User: A phenylalanine on a loop stands out in the mostly helical binding site of this Amycolatopsis protein, annotated as polyketide cyclase / dehydrase and lipid transport.

The target sequence is: MTEQQLPVLDEHRIVVHADAETTWRAVNQVAEHFSGRLATAYAWAVRCADWKATGPRPLAEGSTVPGFRVAVAERPHRLVLAGRHLFSEYRLTFRLESVSEEQTVVRAESRARFPGVAGAGYRLLVVGSGGHVFGMRRLLGTIARLANG

The starting 94-residue minibinder is: QRRRERERLARAFRDEREEWRAFQEFLAAAERQLERLRRRARRHRHHGHHYDPDSDDYYDDPERRSRAEPLLEAAERILDHFREVFDMLERLLR

Structure prediction before any mutation:
């Protein structure tokens, strides 16, 4: 079967002052910390397909955190988190590109569709309010703090 | 070494209180967005009685207005649901 391609929503990036392997560990640690109580409650409330944290740690294909399942874990270059709930089907892809032995660029690409009036309402609420951009910037900032030491 | 790594993670992540504040800020931003859109919809209705009847601009865009109302209603129901979950979680975590 051909792989389903979701529309690009946006992409954010940050320069991390660490090598790709160190940065990879930071990305995984941030993704694993999606399992906080607020994240779990949110995932439950919107009926995420994967609302519980399960499976191997460190994250591997098939691992879940609230709201996501790991679809791809290609260390240290690419981590793909996929999810689905009542209002959206989405994919969050982290791509790590070594610039030098002491610098890595992390790109976080969001792809999503928002079916129907309910999906459009959800998009207005989350994206239109600025919440998604704020969340993505917080996520990348945390990755950088972890990786930079 | 594991204790030191946990402490490093804790310093990098904001405490749970900061995550709750960020979520409240998101809800407030979403409420402001919906209120702005509702005010625009009300202005369209109020301006109708002063409209120039010699212009076809008097004939509003019912299709655009029709699409906007269900969208706003859906967004408002989702926001109300988020507030209910937030309130429930606060009670359970007390």
């Amino acid at each position: 079967m051909t792989e389903q391609q979701l529309p690009v929503l946006d992409e954010h990036r940050i320069v991390v002052h660490a090598d790709a392997e160190t940065t990879w560990r930071a990305v995984n640690q941030v993704a694993e910390h999606f399992s906080g109580r607020l994240a779990t409650a949110y995932a439950w409330a919107v009926r995420c397909a994967d609302w519980k944290a399960t499976g191997p740690r460190p994250l591997a294909e098939g691992s879940t955190v609230p709201g996501f399942r790991v679809a791809v874990a290609e260390r240290p270059h690419r981590l793909v988190l996929a999810g689905r709930h009542l209002f959206s089907e989405y994919r969050l892809t982290f791509r790590l590109e070594s610039v030098s032995e002491e610098q890595t660029v992390v790109r976080a690409e969001s792809r999503a569709r928002f079916p129907g009036v309910a999906g459009a309402g959800y998009r207005l609420l989350v994206v239109g309010s600025g919440g998604h951009v704020f969340g993505m910037r917080r996520l990348l900032g945390t990755i950088a703090r972890l990786a930079n030491g | 070494q594991r204790r030191r790594e946990r402490e490093r993670l804790a310093r990098a992540f904001r405490d749970e209180r900061e995550e709750w504040r960020a979520f409240q800020e998101f809800l407030a931003a979403a409420e402001r967005q919906l209120e702005r859109l509702r005010r625009r919809a009300r202005r369209h209705r109020h301006h109708g009685h002063h409209y120039d009847p010699d212009s076809d601009d008097y004939y509003d865009d019912p299709e655009r207005r029709s699409r906007a109302e269900p969208l706003l209603e859906a967004a408002e129901r989702i926001l109300d649901h988020f507030r209910e979950v937030f309130d429930m979680l606060e009670r359970l975590l007390r």

How do they meet?

Model: Two binder helices lie across a largely nonpolar surface, with binder I78 against that phenylalanine, target F87. Every complex here is a computer model, and every binding outcome a prediction drawn from it. Each design mutates the parent sequence, the best binder up to that point, and is compared with it.

User: Is L34R deleterious to binding?

Model: Yes, it is predicted to be severely deleterious. L34, in the binder's first helix, rests against target L124, and with arginine no reliable complex emerges. A charge probably suits this greasy spot poorly.

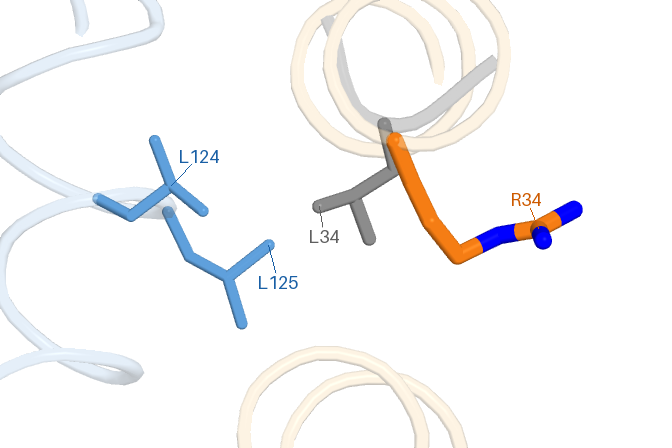
L34R beside target L124 and L125, with the old side chain gray, the new one orange and target residues blue. The close-ups each come from a single predicted structure, whose polar contacts are dashed; the text follows the consensus of the predictions, so the two can differ.

User: In which direction does F82Y push binding?

Model: Sharply downward, in the prediction. F82, in the second helix, nestles among target Y42, V46, Y122 and L125. Tyrosine leaves the binder's placement uncertain, perhaps because this particular arrangement cannot accommodate its hydroxyl.

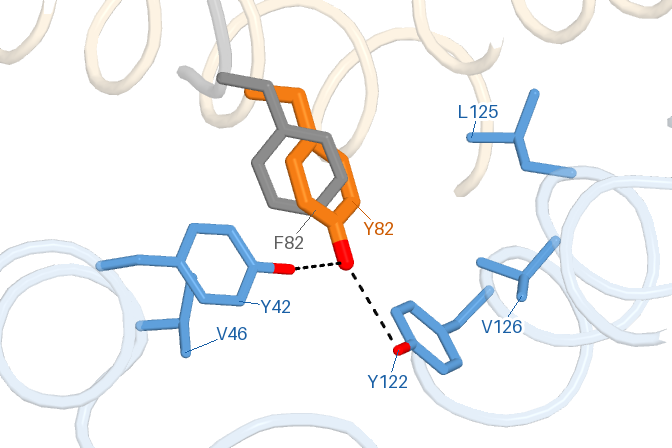
F82Y among target Y42, V46, Y122, L125 and V126.

User: Do F13H, E16Y and L37M together reduce affinity?

Model: Yes, they reduce predicted affinity. In the first helix, H13 gives up phenylalanine's contacts with target V30, H33, T142 and L146, while M37 still meets target L124. Y16 trades a salt bridge to target R37 for a graze of target L38. That lost charge pair may matter, but no mutation is isolated.

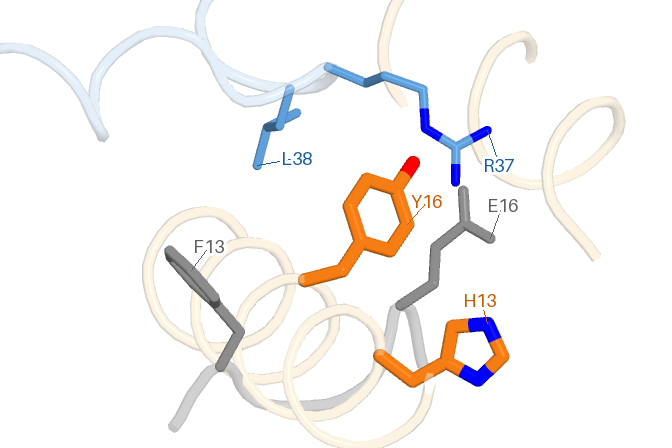
F13H and E16Y near target R37 and L38, with the old binder superimposed on the new pose.

User: Is the combination of E5I, E16D and V85I deleterious?

Model: Yes, strongly so in the model, which finds no dependable complex. In the parent sequence, E5 hydrogen-bonds to target Q29, E16 pairs with target R37, and V85 touches target A45. Isoleucine cannot make that hydrogen bond, aspartate has less reach, and I85 adds bulk; any could be responsible.

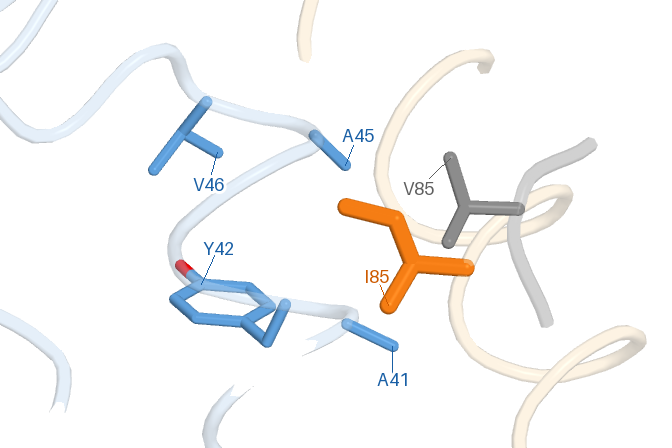
V85I beside target A41, Y42, A45 and V46.

User: Which way does L71M push binding?

Model: Upward, by prediction, so M71 enters the parent sequence. This second-helix position keeps target A120 and initially lets go of target L124, while neighboring binder P70 gains target V117. Flexible methionine may let the helix settle better, though the contacts do not clearly explain the gain.

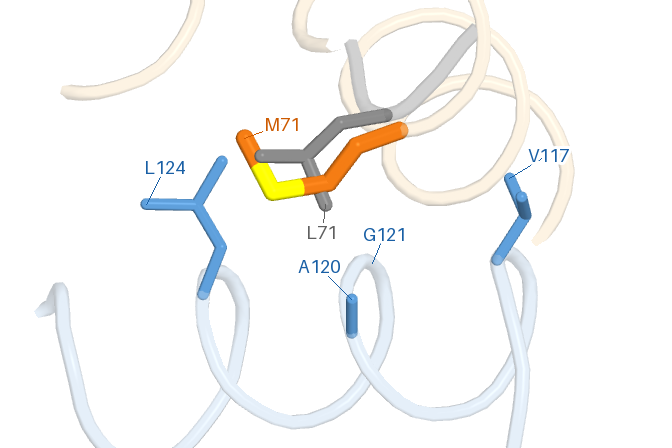
L71M near target V117, A120, G121 and L124.

User: Do F13V, F23V and I78K reduce affinity?

Model: Yes, predicted affinity falls steeply, with no convincing bound arrangement. The valines shrink rings that touch target V30, H33 and T142 (from F13) and target L38 and Y42 (from F23). Lysine brings a charge to where I78 meets target F87, Y122 and L125. That looks costly, but the effects cannot be separated.

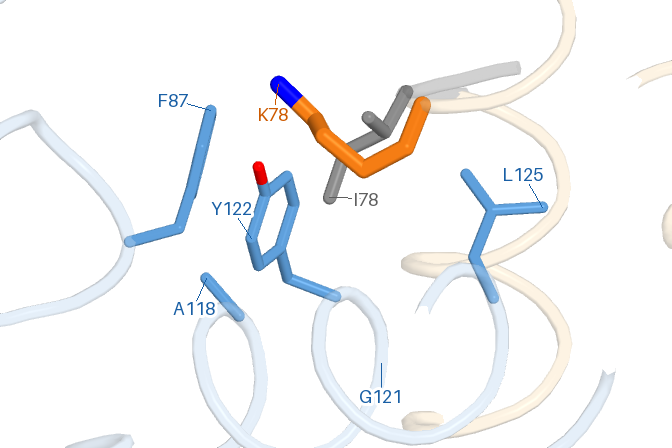
I78K among target F87, A118, G121, Y122 and L125.

User: Is A22F deleterious?

Model: No, it is predicted to be about neutral, and the parent sequence stands. Alanine in the first helix already touches target F134; phenylalanine also reaches target G135 and R138. There seems to be room here, but little reward for filling it.

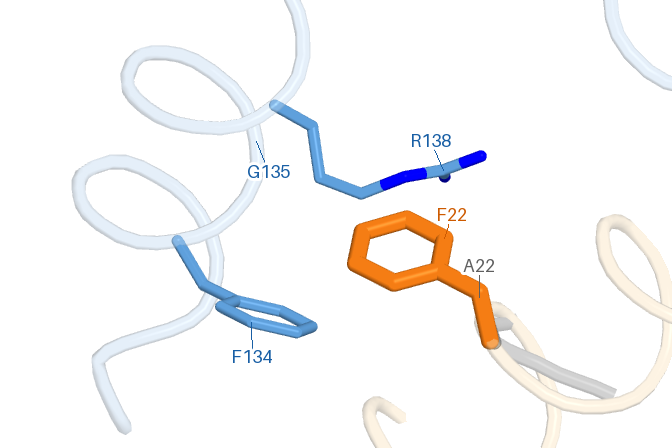
A22F beside target F134, G135 and R138.

User: In which direction does F26H push binding?

Model: Far downward, as modelled. F26, in the first helix, lies against target L125, V126 and G131. Histidine keeps G131 and finds target F134 but loses the leucine and valine, suggesting that a smaller, polar ring covers this hydrophobic patch poorly.

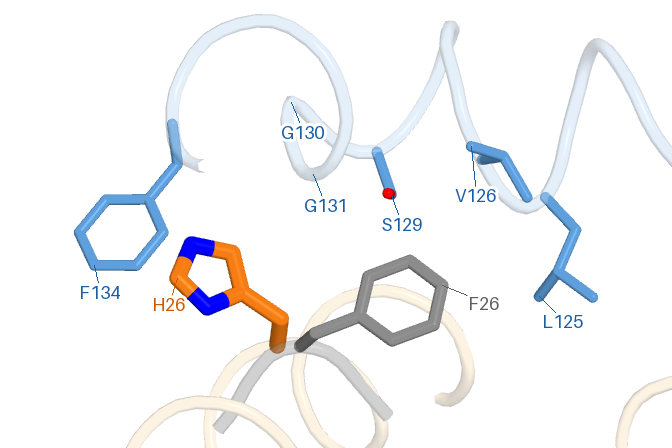
F26H with target L125, V126, S129, G130, G131 and F134.

User: Do F13Q and L37A reduce affinity?

Model: No, they raise predicted affinity, and both join the parent sequence. Q13 makes no lasting target contact, while A37 still touches target L124. Binder D15 gains target H33, and binder Q33 gains target L124. The first helix may be reseating itself. Neither mutation earns the credit alone, but F13's extensive contacts appear dispensable.

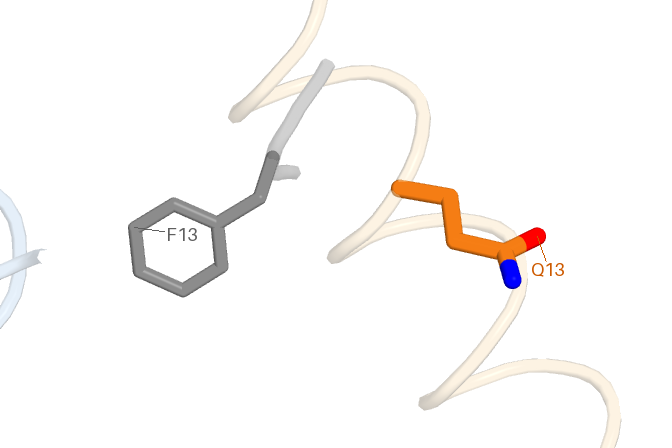
F13Q, with the old binder superimposed on the new pose and no target residue near enough to draw.

User: Are W20M, P70Y and M71V deleterious together?

Model: No, they are predicted to be advantageous, and all are carried forward. M20 settles against target L38, which tryptophan only brushes. Y70 keeps proline's contact with target V117, and V71 shifts from target A120, G121 and L124 to V117 and A120. A closer nonpolar fit is plausible, though individual contributions are unknown.

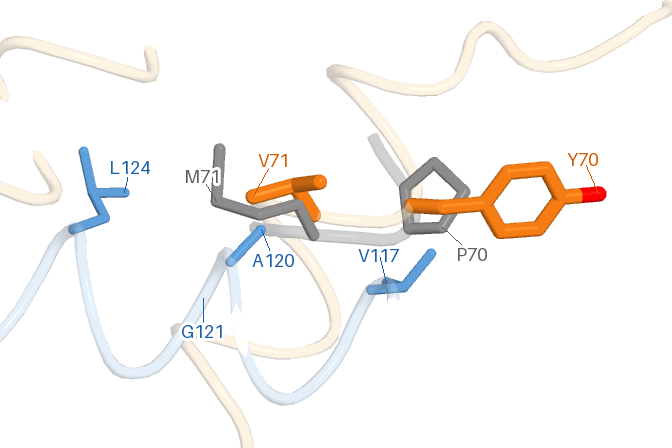
M71V and P70Y near target V117, A120, G121 and L124.

User: Which way do V71P, A74L and F82V push binding?

Model: Steeply downward in the prediction, which yields no trustworthy complex. Proline may distort the second helix where V71 meets target V117 and A120. Leucine may crowd target V117, and V82 may fall short of target Y122 and V126, which phenylalanine reaches.

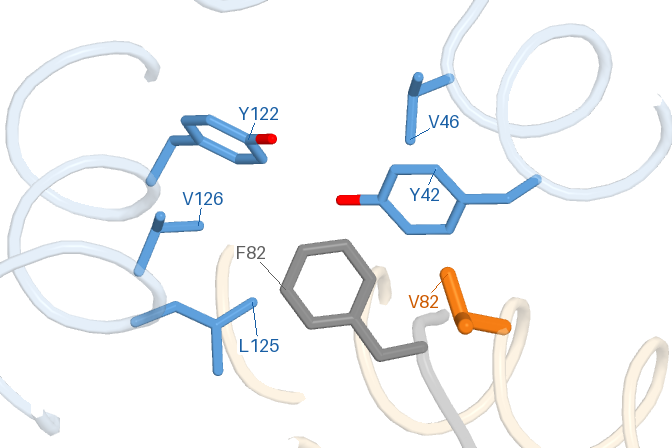
F82V among target Y42, V46, Y122, L125 and V126.

User: Do E19M, Q33I and L93A reduce affinity?

Model: No, they leave computed affinity about as it is, and are not kept. M19 turns glutamate's glancing contacts into firmer ones with target L38, A39 and Y42. I33 meets target L124, G128 and S129 just as glutamine does, while A93 loosens its hold on target L38. Gains and losses may cancel.

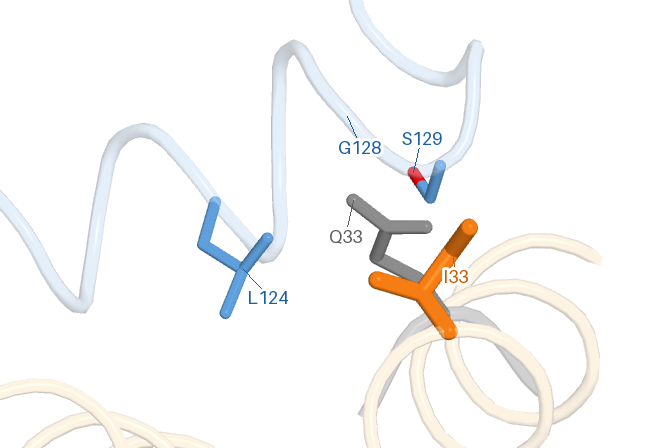
Q33I beside target L124, G128 and S129.

User: Is F82Y deleterious in the current parent sequence?

Model: No, here it is predicted to be roughly neutral, so F82 stays. Tyrosine keeps target Y122, loses V126, picks up V46 and hydrogen-bonds to target Y42. Given its earlier large penalty, the intervening mutations may have shifted the helix enough to give the hydroxyl a partner.

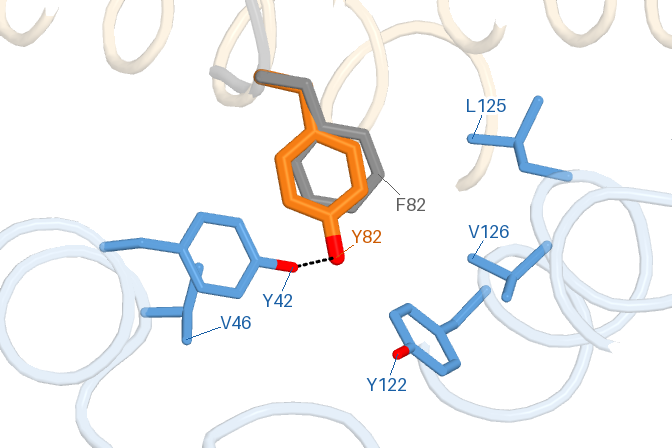
F82Y with target Y42, V46, Y122, L125 and V126.

User: In which direction does L89V push binding?

Model: Nowhere much; predicted binding stays put, as does the parent sequence. Late in the second helix, valine retains target L38 and adds target R37, while binder M88 loses target A41. Either aliphatic side chain seems adequate.

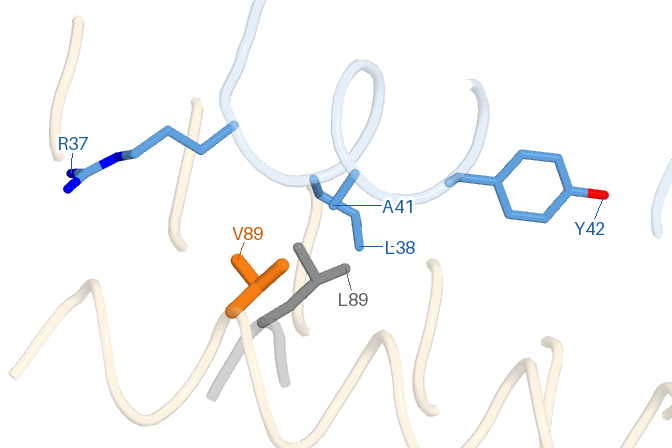
L89V near target R37, L38, A41 and Y42.

User: Do A29T, R40L and A74I reduce affinity?

Model: Yes, they lower predicted affinity. T29 only skims target S129, like alanine, and L40 loses arginine's faint touch on target L124. I74 adds target A118 to V117, but binder A30 and Q33 slip off target L125 and L124, respectively. Bulk at binder position 74 may displace the helices, though it is never tested alone.

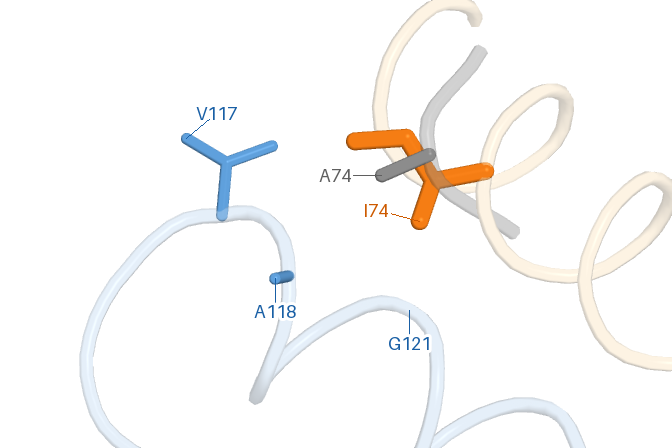
A74I beside target V117, A118 and G121.

User: Are R67V and M88F deleterious?

Model: No, the pair is about neutral in the model and is not adopted. V67 drops arginine's light contacts with target G116, V117 and A120, and F88 only grazes target A41, where methionine sits more firmly. Both second-helix positions appear peripheral.

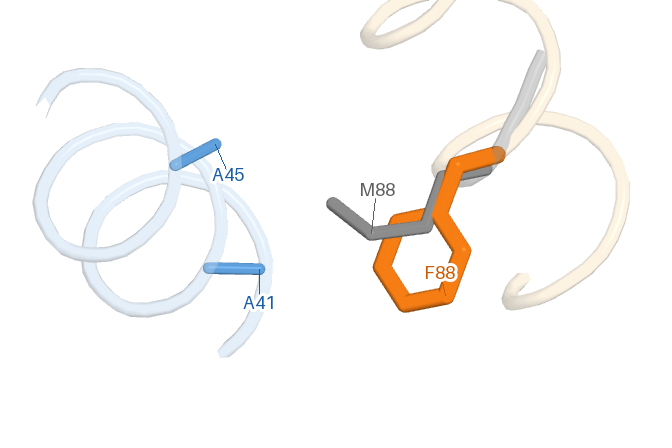
M88F near target A41 and A45.

User: Which design is best overall?

Model: The one carrying F13Q, W20M, L37A, P70Y and L71V (by way of methionine). It is predicted to bind far better than the start, with a confidently modelled interface.

Its sequence is: QRRRERERLARAQRDEREEMRAFQEFLAAAERQLERARRRARRHRHHGHHYDPDSDDYYDDPERRSRAEYVLEAAERILDHFREVFDMLERLLR

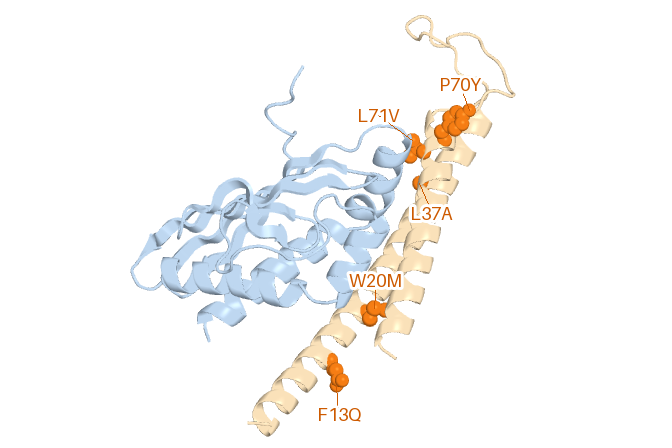
The final complex, with the target pale blue, the binder pale orange and side chains that differ from the start as orange spheres.

User: What does this target want from a binder?

Model: The predictions favor a hydrophobic core: binder F26 against target L125 and V126, I78 against target F87, Y122 and L125, and an aromatic ring at binder 82 beside target Y122. Phenylalanine is the safer ring there, since tyrosine's tolerance depends on context.

Around that core, the favored design places binder M20, F23 and V85 along target L38, Y42 and A45, and binder Y70 and V71 at target V117. It keeps small alanines at binder 37, 74 and 75, and binder E16 paired with target R37. Most of this support comes from grouped mutations or retained contacts, so it is less certain.

The predictions argue most clearly against histidine at binder 26 and arginine at binder 34. More tentatively, they disfavor lysine at binder 78, proline at 71 and bulk at 74. Extra contacts alone, as with A22F, need not improve predicted binding.